Nanobody substitutions against a methyltransferase DNA-binding domain

An asparagine on the target's first helix lay in the middle of this site, offering an amide that can both donate and accept hydrogen bonds. The target was a protein from candidate phyla bacteria containing a methylated-DNA-[protein]-cysteine S-methyltransferase DNA-binding domain, and the binder was a nanobody. All structures and binding outcomes here were computed, and none was measured.

Target sequence: MSKISDTVLNIVGSIPKGKVASYGQVALMAGFPRGARRVGWILHQLGDNSPWWRIINNSGRISTSCLEHTALLQKELLINEGVRVTNKLKIDIEKYRYRPNSN

Starting nanobody: QVQLQESGGGLVQAGGSLRLSCAVSGSISNVITTGWYRQAPGKQREFVASIRSDGSTGYRDSVKGRFTISRDNAKNTVYLQMNSLKPEDTAVYYCNALAYPSGRPGAVASYWGQGTQVTVSS

Modelled complex:
Amino acid sequence: MSKISDTVLNIVGSIPKGKVASYGQVALMAGFPRGARRVGWILHQLGDNSPWWRIINNSGRISTSCLEHTALLQKELLINEGVRVTNKLKIDIEKYRYRPNSN
Amino acid sequence: QVQLQESGGGLVQAGGSLRLSCAVSGSISNVITTGWYRQAPGKQREFVASIRSDGSTGYRDSVKGRFTISRDNAKNTVYLQMNSLKPEDTAVYYCNALAYPSGRPGAVASYWGQGTQVTVSS
């Protein structure tokens, strides 16, 4: 596992229940400010043992469009954590955004 | 720079308990989250528990209710109390810190200890 993948998964693992981050936010925190697609790839391949469902796109939308079942699972997991998700898969990202305390 | 030193691993019978310690030193004011990961032979490293700078905690579902993470701020030490241990908990346990190196905004780094072996016999 690469250092980049370790850092991404560690950032995702630090997101508390009931909070979300965008792919771009995780990429920026990992030192790759234009690497949102790379974060998505890492979570697709290696994210099963982390809270991958807490990551959404920058507009606040669940965007796993290739598998509708996966998008509905993500919605269910977020709702169970107290995150409001609309029928159009939208989240008020600024309300729920992960904000690391030491920053 | 953040340095991490684990201790407390060992061999224990199923149903037993262990407490792991992680002493955190260096630029500790830059640490966002300290936590524990584990890796069994042939498996991917997996999240176990974390404690954030505000004291809030998170756990992997399979350990919730059996493991407790805590922090002693005076000693800069994070603990993992592991109760009701099962053979499935056998792994190398790694302490991890997520921190801003040199205080640079917008980027973080992961820091890892060398790991401590936990073996749970049936």

Numbering runs sequentially along each chain, without an antibody scheme. At the start, that asparagine, target N10, formed hydrogen bonds with binder Y37, N96 and S110. Binder L98 and V108 covered target I11, while binder R52 reached target S14 and P16. Each round applied substitutions to the best binder so far, the working design, and was compared with it.

Round 1. S29V+S110A changed a CDR1 serine that grazed target S102 and a CDR3 serine that hydrogen-bonded to target N10. With both present, the binder's hold was predicted to loosen, and the pair was dropped. No reliable pose emerged. Alanine lacks the hydroxyl that met N10, a plausible cost, although the valine may have contributed.

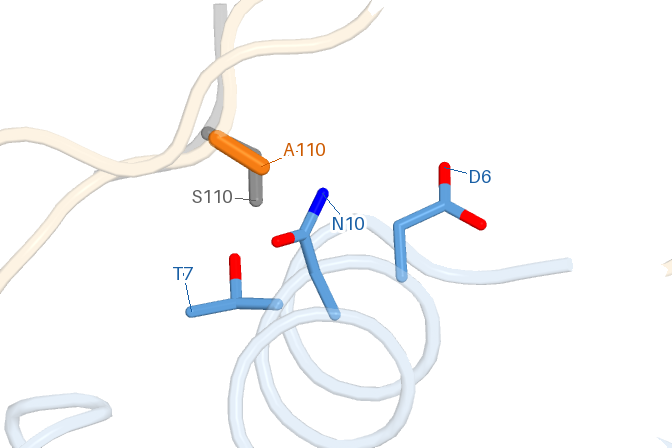
S110A beside target D6, T7 and N10, with the old side chain gray, the new one orange and target residues blue. Dashes in these pictures mark polar contacts in a single prediction; a bond that most other predictions lack is treated as absent in the text.

Round 2. S110H altered only the serine bonded to target N10. When it was applied, modelled binding weakened, so serine stayed. The variant could not be placed with confidence. Histidine can form hydrogen bonds too, but its ring probably needed more room than the helix surface allowed.

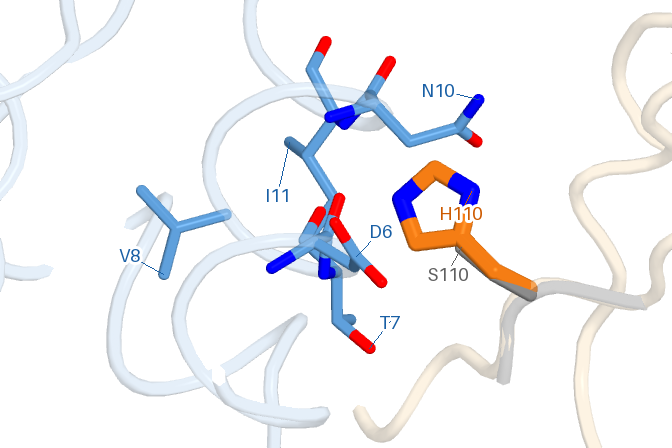
S110H overlaid on the earlier pose, near target T7, N10 and I11.

Round 3. R52K+D54E lay in CDR2, where R52 hydrogen-bonded to the backbone of target S14 and rested against P16, while D54 had no lasting contact. The variant's predicted affinity came out behind the working design's, and it was set aside. Its position on the target was uncertain. Both charges were preserved, so shape may have mattered: lysine lacks arginine's flat guanidinium for lying against a proline. The glutamate's share was unknown.

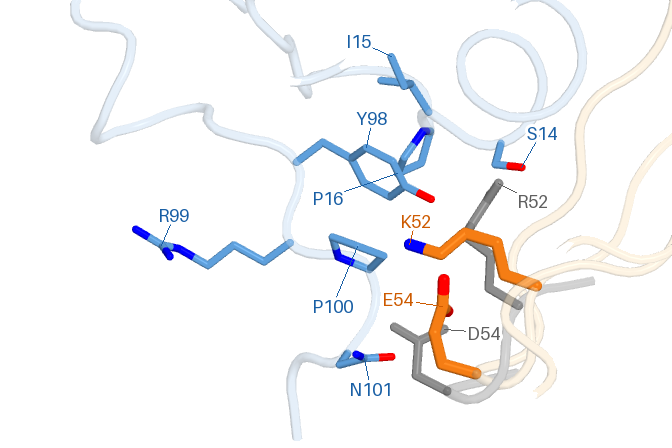
R52K+D54E with target S14, I15, P16 and P100.

Round 4. S53R+G106V replaced a CDR2 serine that brushed target N101 and S102, and a CDR3 glycine that brushed target M29. The variant was expected to bind more tightly and became the working design. R53 only skimmed target N101, and V106 target L28. Elsewhere, binder Y100 gained a hydrogen bond and packing with target N101, while binder I32 lost its packing on target P100. The benefit was probably indirect and could not be assigned to either substitution.

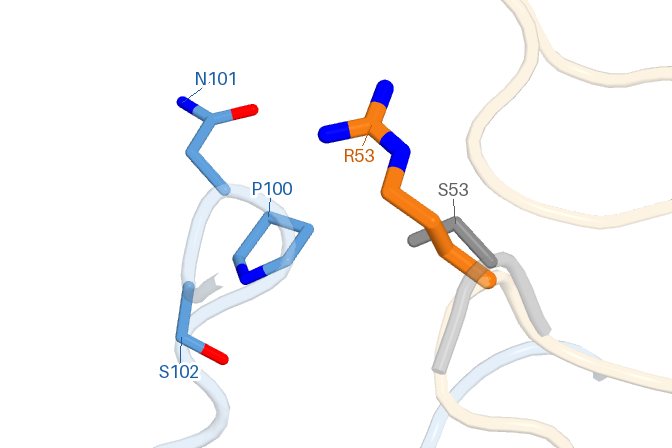
S53R near target P100, N101 and S102.

Round 5. I32N+Y100F+V108N involved CDR1 and CDR3. I32 lightly touched target M29, Y98, P100 and N101; Y100 bonded to and packed against target N101; and V108 covered target I11 and M29, pairing backbones with the latter. The predicted interaction was severely undermined, and all three were discarded. No dependable pose remained. Removing the tyrosine hydroxyl and putting amides against nonpolar surface could each have hurt.

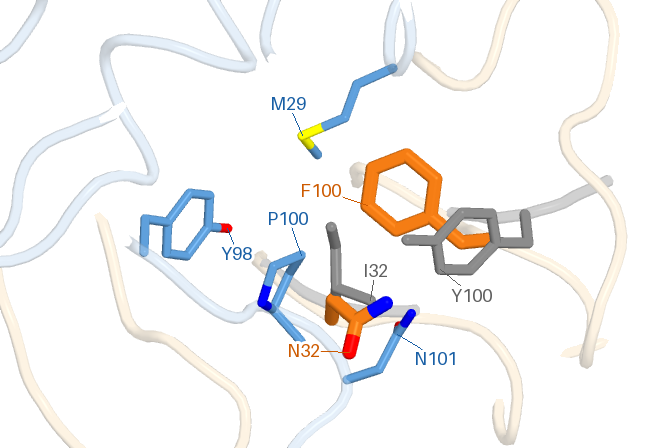
I32N and Y100F overlaid on the earlier pose, with target M29, Y98, P100 and N101.

Round 6. I32K+Y100F revisited the isoleucine near target P100 and the tyrosine bonded to target N101, leaving V108 alone. With this pair, the modelled hold loosened greatly, and the working design stood. The binding geometry was again unresolved. Y100F was common to both rounds, but so was the loss of a hydrophobic residue at position 32, so neither could be singled out.

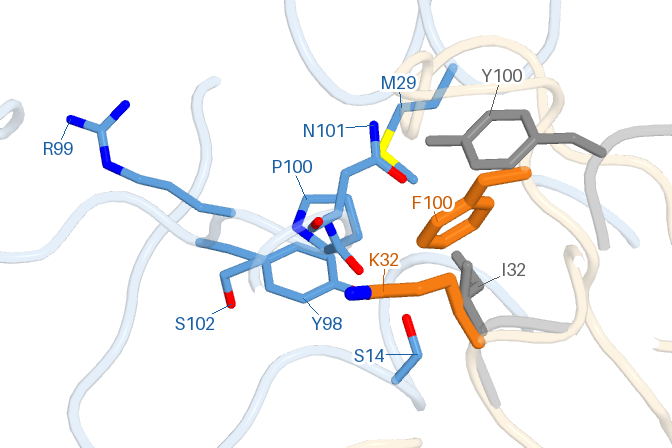
I32K+Y100F superposed on the earlier pose, near target M29, Y98, P100 and N101.

Round 7. R53N shortened the arginine that skimmed target N101 and removed its charge. Computed binding weakened, and arginine was retained. N53 made no steady contact, and binder Y100 stopped packing against target N101. The long side chain may have helped hold the tyrosine and the target's C-terminal tail together.

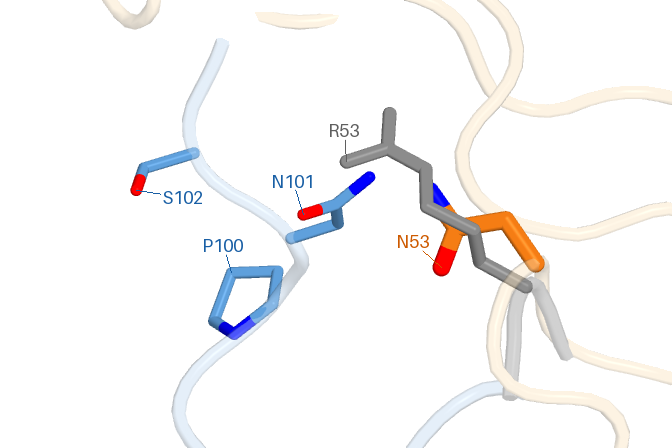
R53N beside target P100, N101 and S102.

Round 8. R53Y+N96Y put tyrosines in place of that same arginine and a CDR3 asparagine, which by then only grazed target N10. Predicted affinity came out far behind, and neither was kept. The model gave no trustworthy placement. A bulky ring at position 96 may have crowded N10, on top of any cost of losing R53.

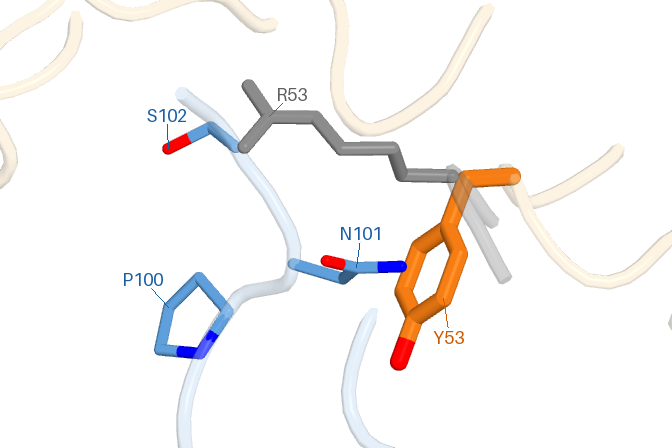
R53Y with target P100, N101 and S102.

Round 9. A107P changed a CDR3 alanine in light contact with target L28 through G31. The variant was expected to bind more weakly and was not adopted. P107 settled against target G31, and binder V106 against target L28 and M29, but binder Y100 lost its hydrogen bond to target N101. Proline restricts the backbone, and here it may have improved local packing while pulling another part of CDR3 out of line.

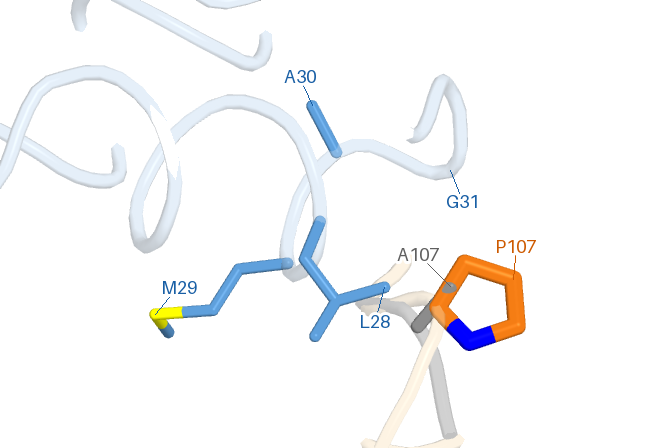
A107P against target L28, M29, A30 and G31.

Round 10. A107S added a hydroxyl to the same alanine beside target L28 through G31. Due to this change, the computed interaction was badly undermined, so alanine stayed. No convincing pose was found. A polar group may have suited that largely nonpolar patch poorly, though such light contacts hardly explained the size of the effect.

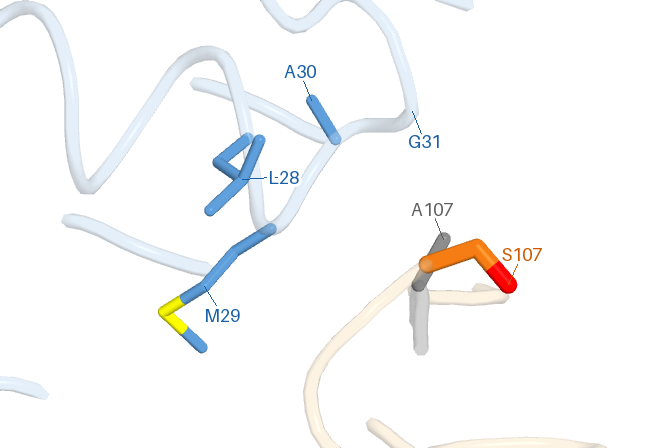
A107S overlaid on the earlier pose, beside target L28 through G31.

Round 11. R52K+A107S combined substitutions at the arginine on target S14 and P16 and the alanine near target G31. With both present, the predicted hold loosened sharply, and the pair was rejected. The binder had no well-defined placement. A107S alone had already caused a large drop, so this said little about lysine.

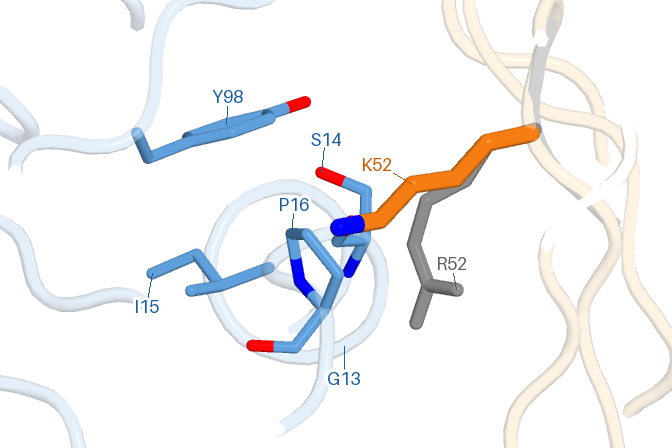
R52K superposed on the earlier pose, near target S14, I15 and P16.

Round 12. I32Y+R52D+S110D replaced the isoleucine near target P100, the arginine bonded to target S14 and the serine bonded to target N10. When they were applied, modelled binding weakened greatly, and none was carried forward. The pose was too uncertain to interpret. Aspartate cannot donate a hydrogen bond as arginine does, and at position 110 it may have been repelled by target D6, but the effects were inseparable.

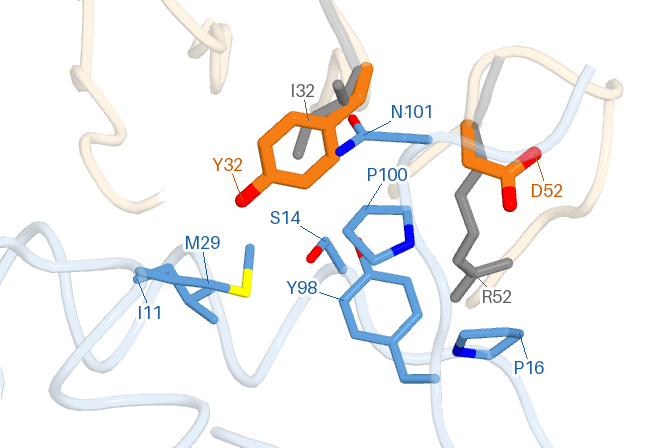
I32Y and R52D overlaid on the earlier pose, with target S14, P16, M29 and P100.

Round 13. S29P+V106G+A107P changed a serine with no stable contact, the valine grazing target L28 and the alanine beside target L28 through G31. Predicted affinity came out far ahead, making this the working design. P29 remained off the interface, G106 brushed target M29, and P107 packed against target G31. Binder I32 regained its packing on target P100, binder T33 hydrogen-bonded to target S14, and binder Y37 packed against target L9. Since A107P had lost ground next to valine, a flexible glycine may have let the loop accommodate the proline. P29 could also have helped by stiffening CDR1.

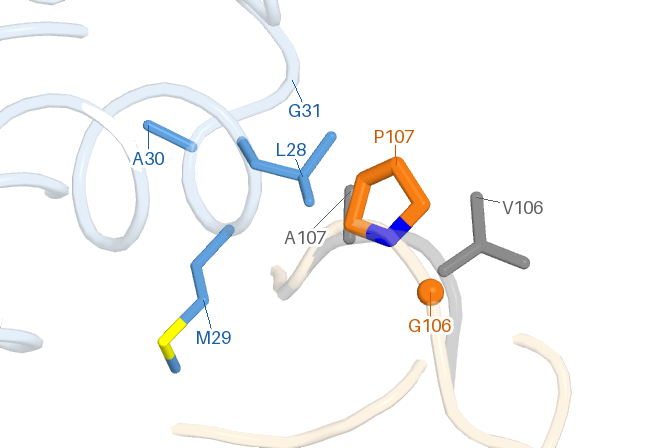
V106G and A107P beside target L28, M29, A30 and G31.

Round 14. N96S trimmed the asparagine, which in this working design hydrogen-bonded to target N10. The variant was expected to bind more tightly and was adopted. S96 only grazed N10, but the backbone of binder A97 now bonded to it. Binder Y37 gave up packing on N10 and gained a hydrogen bond to the target L9 backbone, binder R45 met target M1, and binder R52 lost a bond to the target I15 backbone. The smaller side chain probably let the helix seat better.

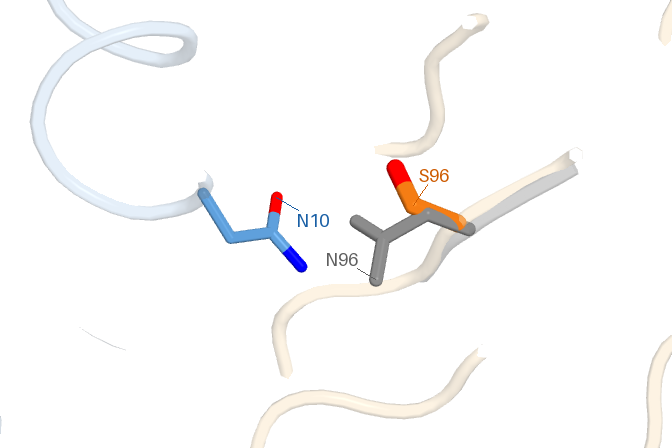
N96S next to target N10.

Round 15. Y111Q replaced a CDR3 tyrosine at the fringe of target N10. The predicted interaction was essentially undisturbed, and the working design was unchanged. Q111 was equally peripheral, and binder S96 gained a hydrogen bond to N10 without evident benefit. The aromatic ring apparently contributed little.

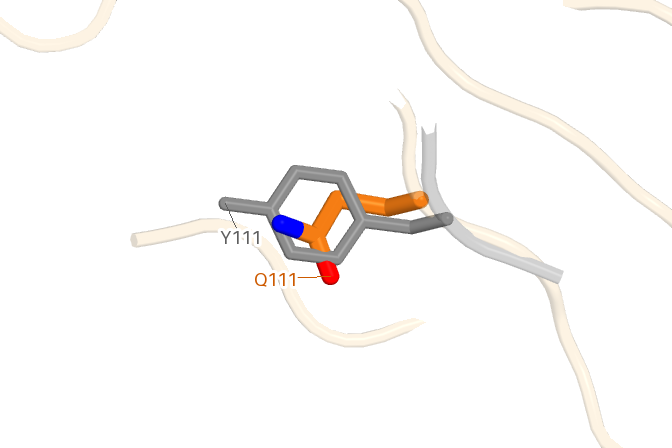
Y111Q, with no target residue close enough to be drawn.

Round 16. S96K+L98F+Y100H altered the serine grazing target N10, the leucine covering target N10 and I11, and the tyrosine bonded to target N101. With all three present, the modelled hold loosened drastically, and they were discarded. No credible pose resulted. Lysine and phenylalanine may have overfilled the space around N10, while the shorter histidine may have missed N101.

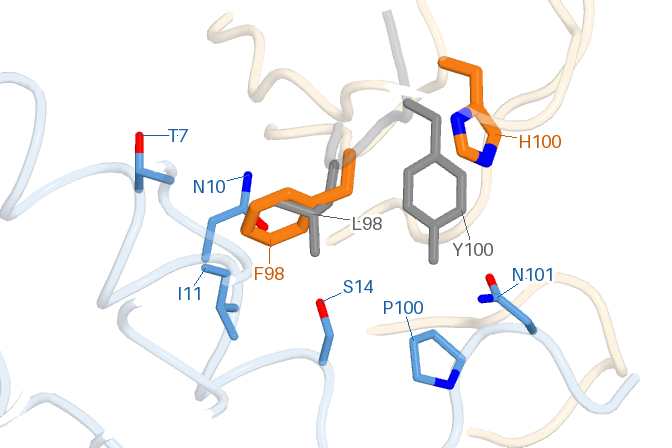
L98F and Y100H overlaid on the earlier pose, near target N10, I11, P100 and N101.

Round 17. P105N changed a CDR3 proline that rested against target N101. When it was applied, computed binding stayed about the same, and proline was retained. N105 had no persistent contact, but binder R104 packed against N101 instead, which may have compensated.

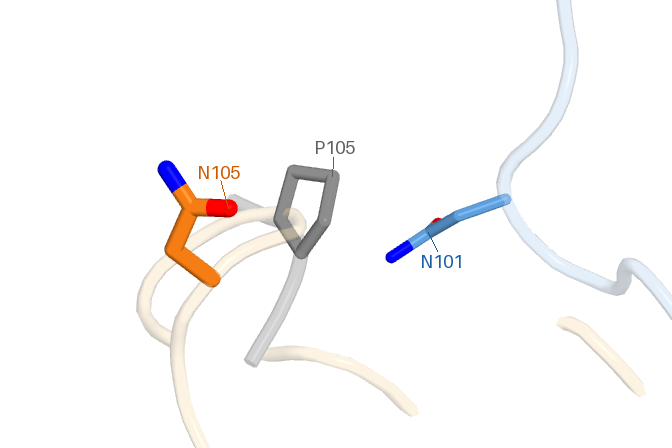
P105N near target N101.

The best design overall came from round 14. It carried S29P+S53R+N96S+A107P, with position 106 back to glycine, and was predicted to bind far better than the start, in a confidently modelled pose.

Final nanobody: QVQLQESGGGLVQAGGSLRLSCAVSGSIPNVITTGWYRQAPGKQREFVASIRRDGSTGYRDSVKGRFTISRDNAKNTVYLQMNSLKPEDTAVYYCSALAYPSGRPGPVASYWGQGTQVTVSS

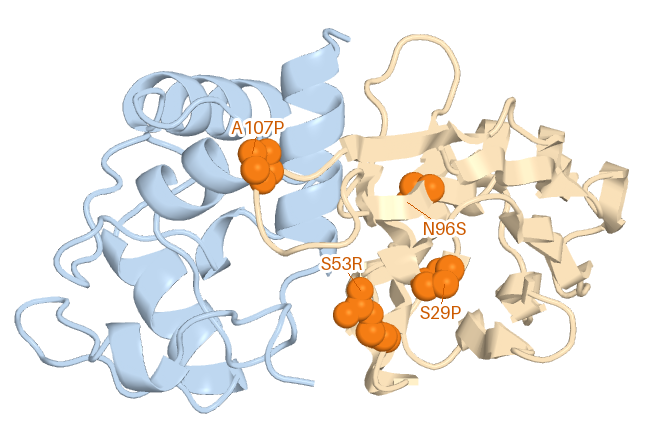
The final complex, with the target pale blue, the binder pale orange and side chains that differ from the start as orange spheres.

The predictions favored a binder that surrounded target N10 without crowding it: small serines at 96 and 110, a backbone hydrogen bond from A97, and packing from L98 and W112. Target I11 and M29 were met by aliphatic side chains, binder L98 and V108, with V108 also pairing backbones with M29. The framework took part too, with binder Y37 on target L9, R45 forming a salt bridge with target D6, and F47 on target G13 and P51.

Around that core, the favored binder kept R52 against target S14 and P16, and Y100 and R53 toward target N101, although substitutions at 52 and 100 were never tested alone. Proline at 107 was favored only in company with G106 and P29, while positions 105 and 111 each tolerated a polar replacement. The predictions argued against histidine at 110, asparagine at 53 and serine at 107 and, less certainly, against bulk at 96 or replacing I32.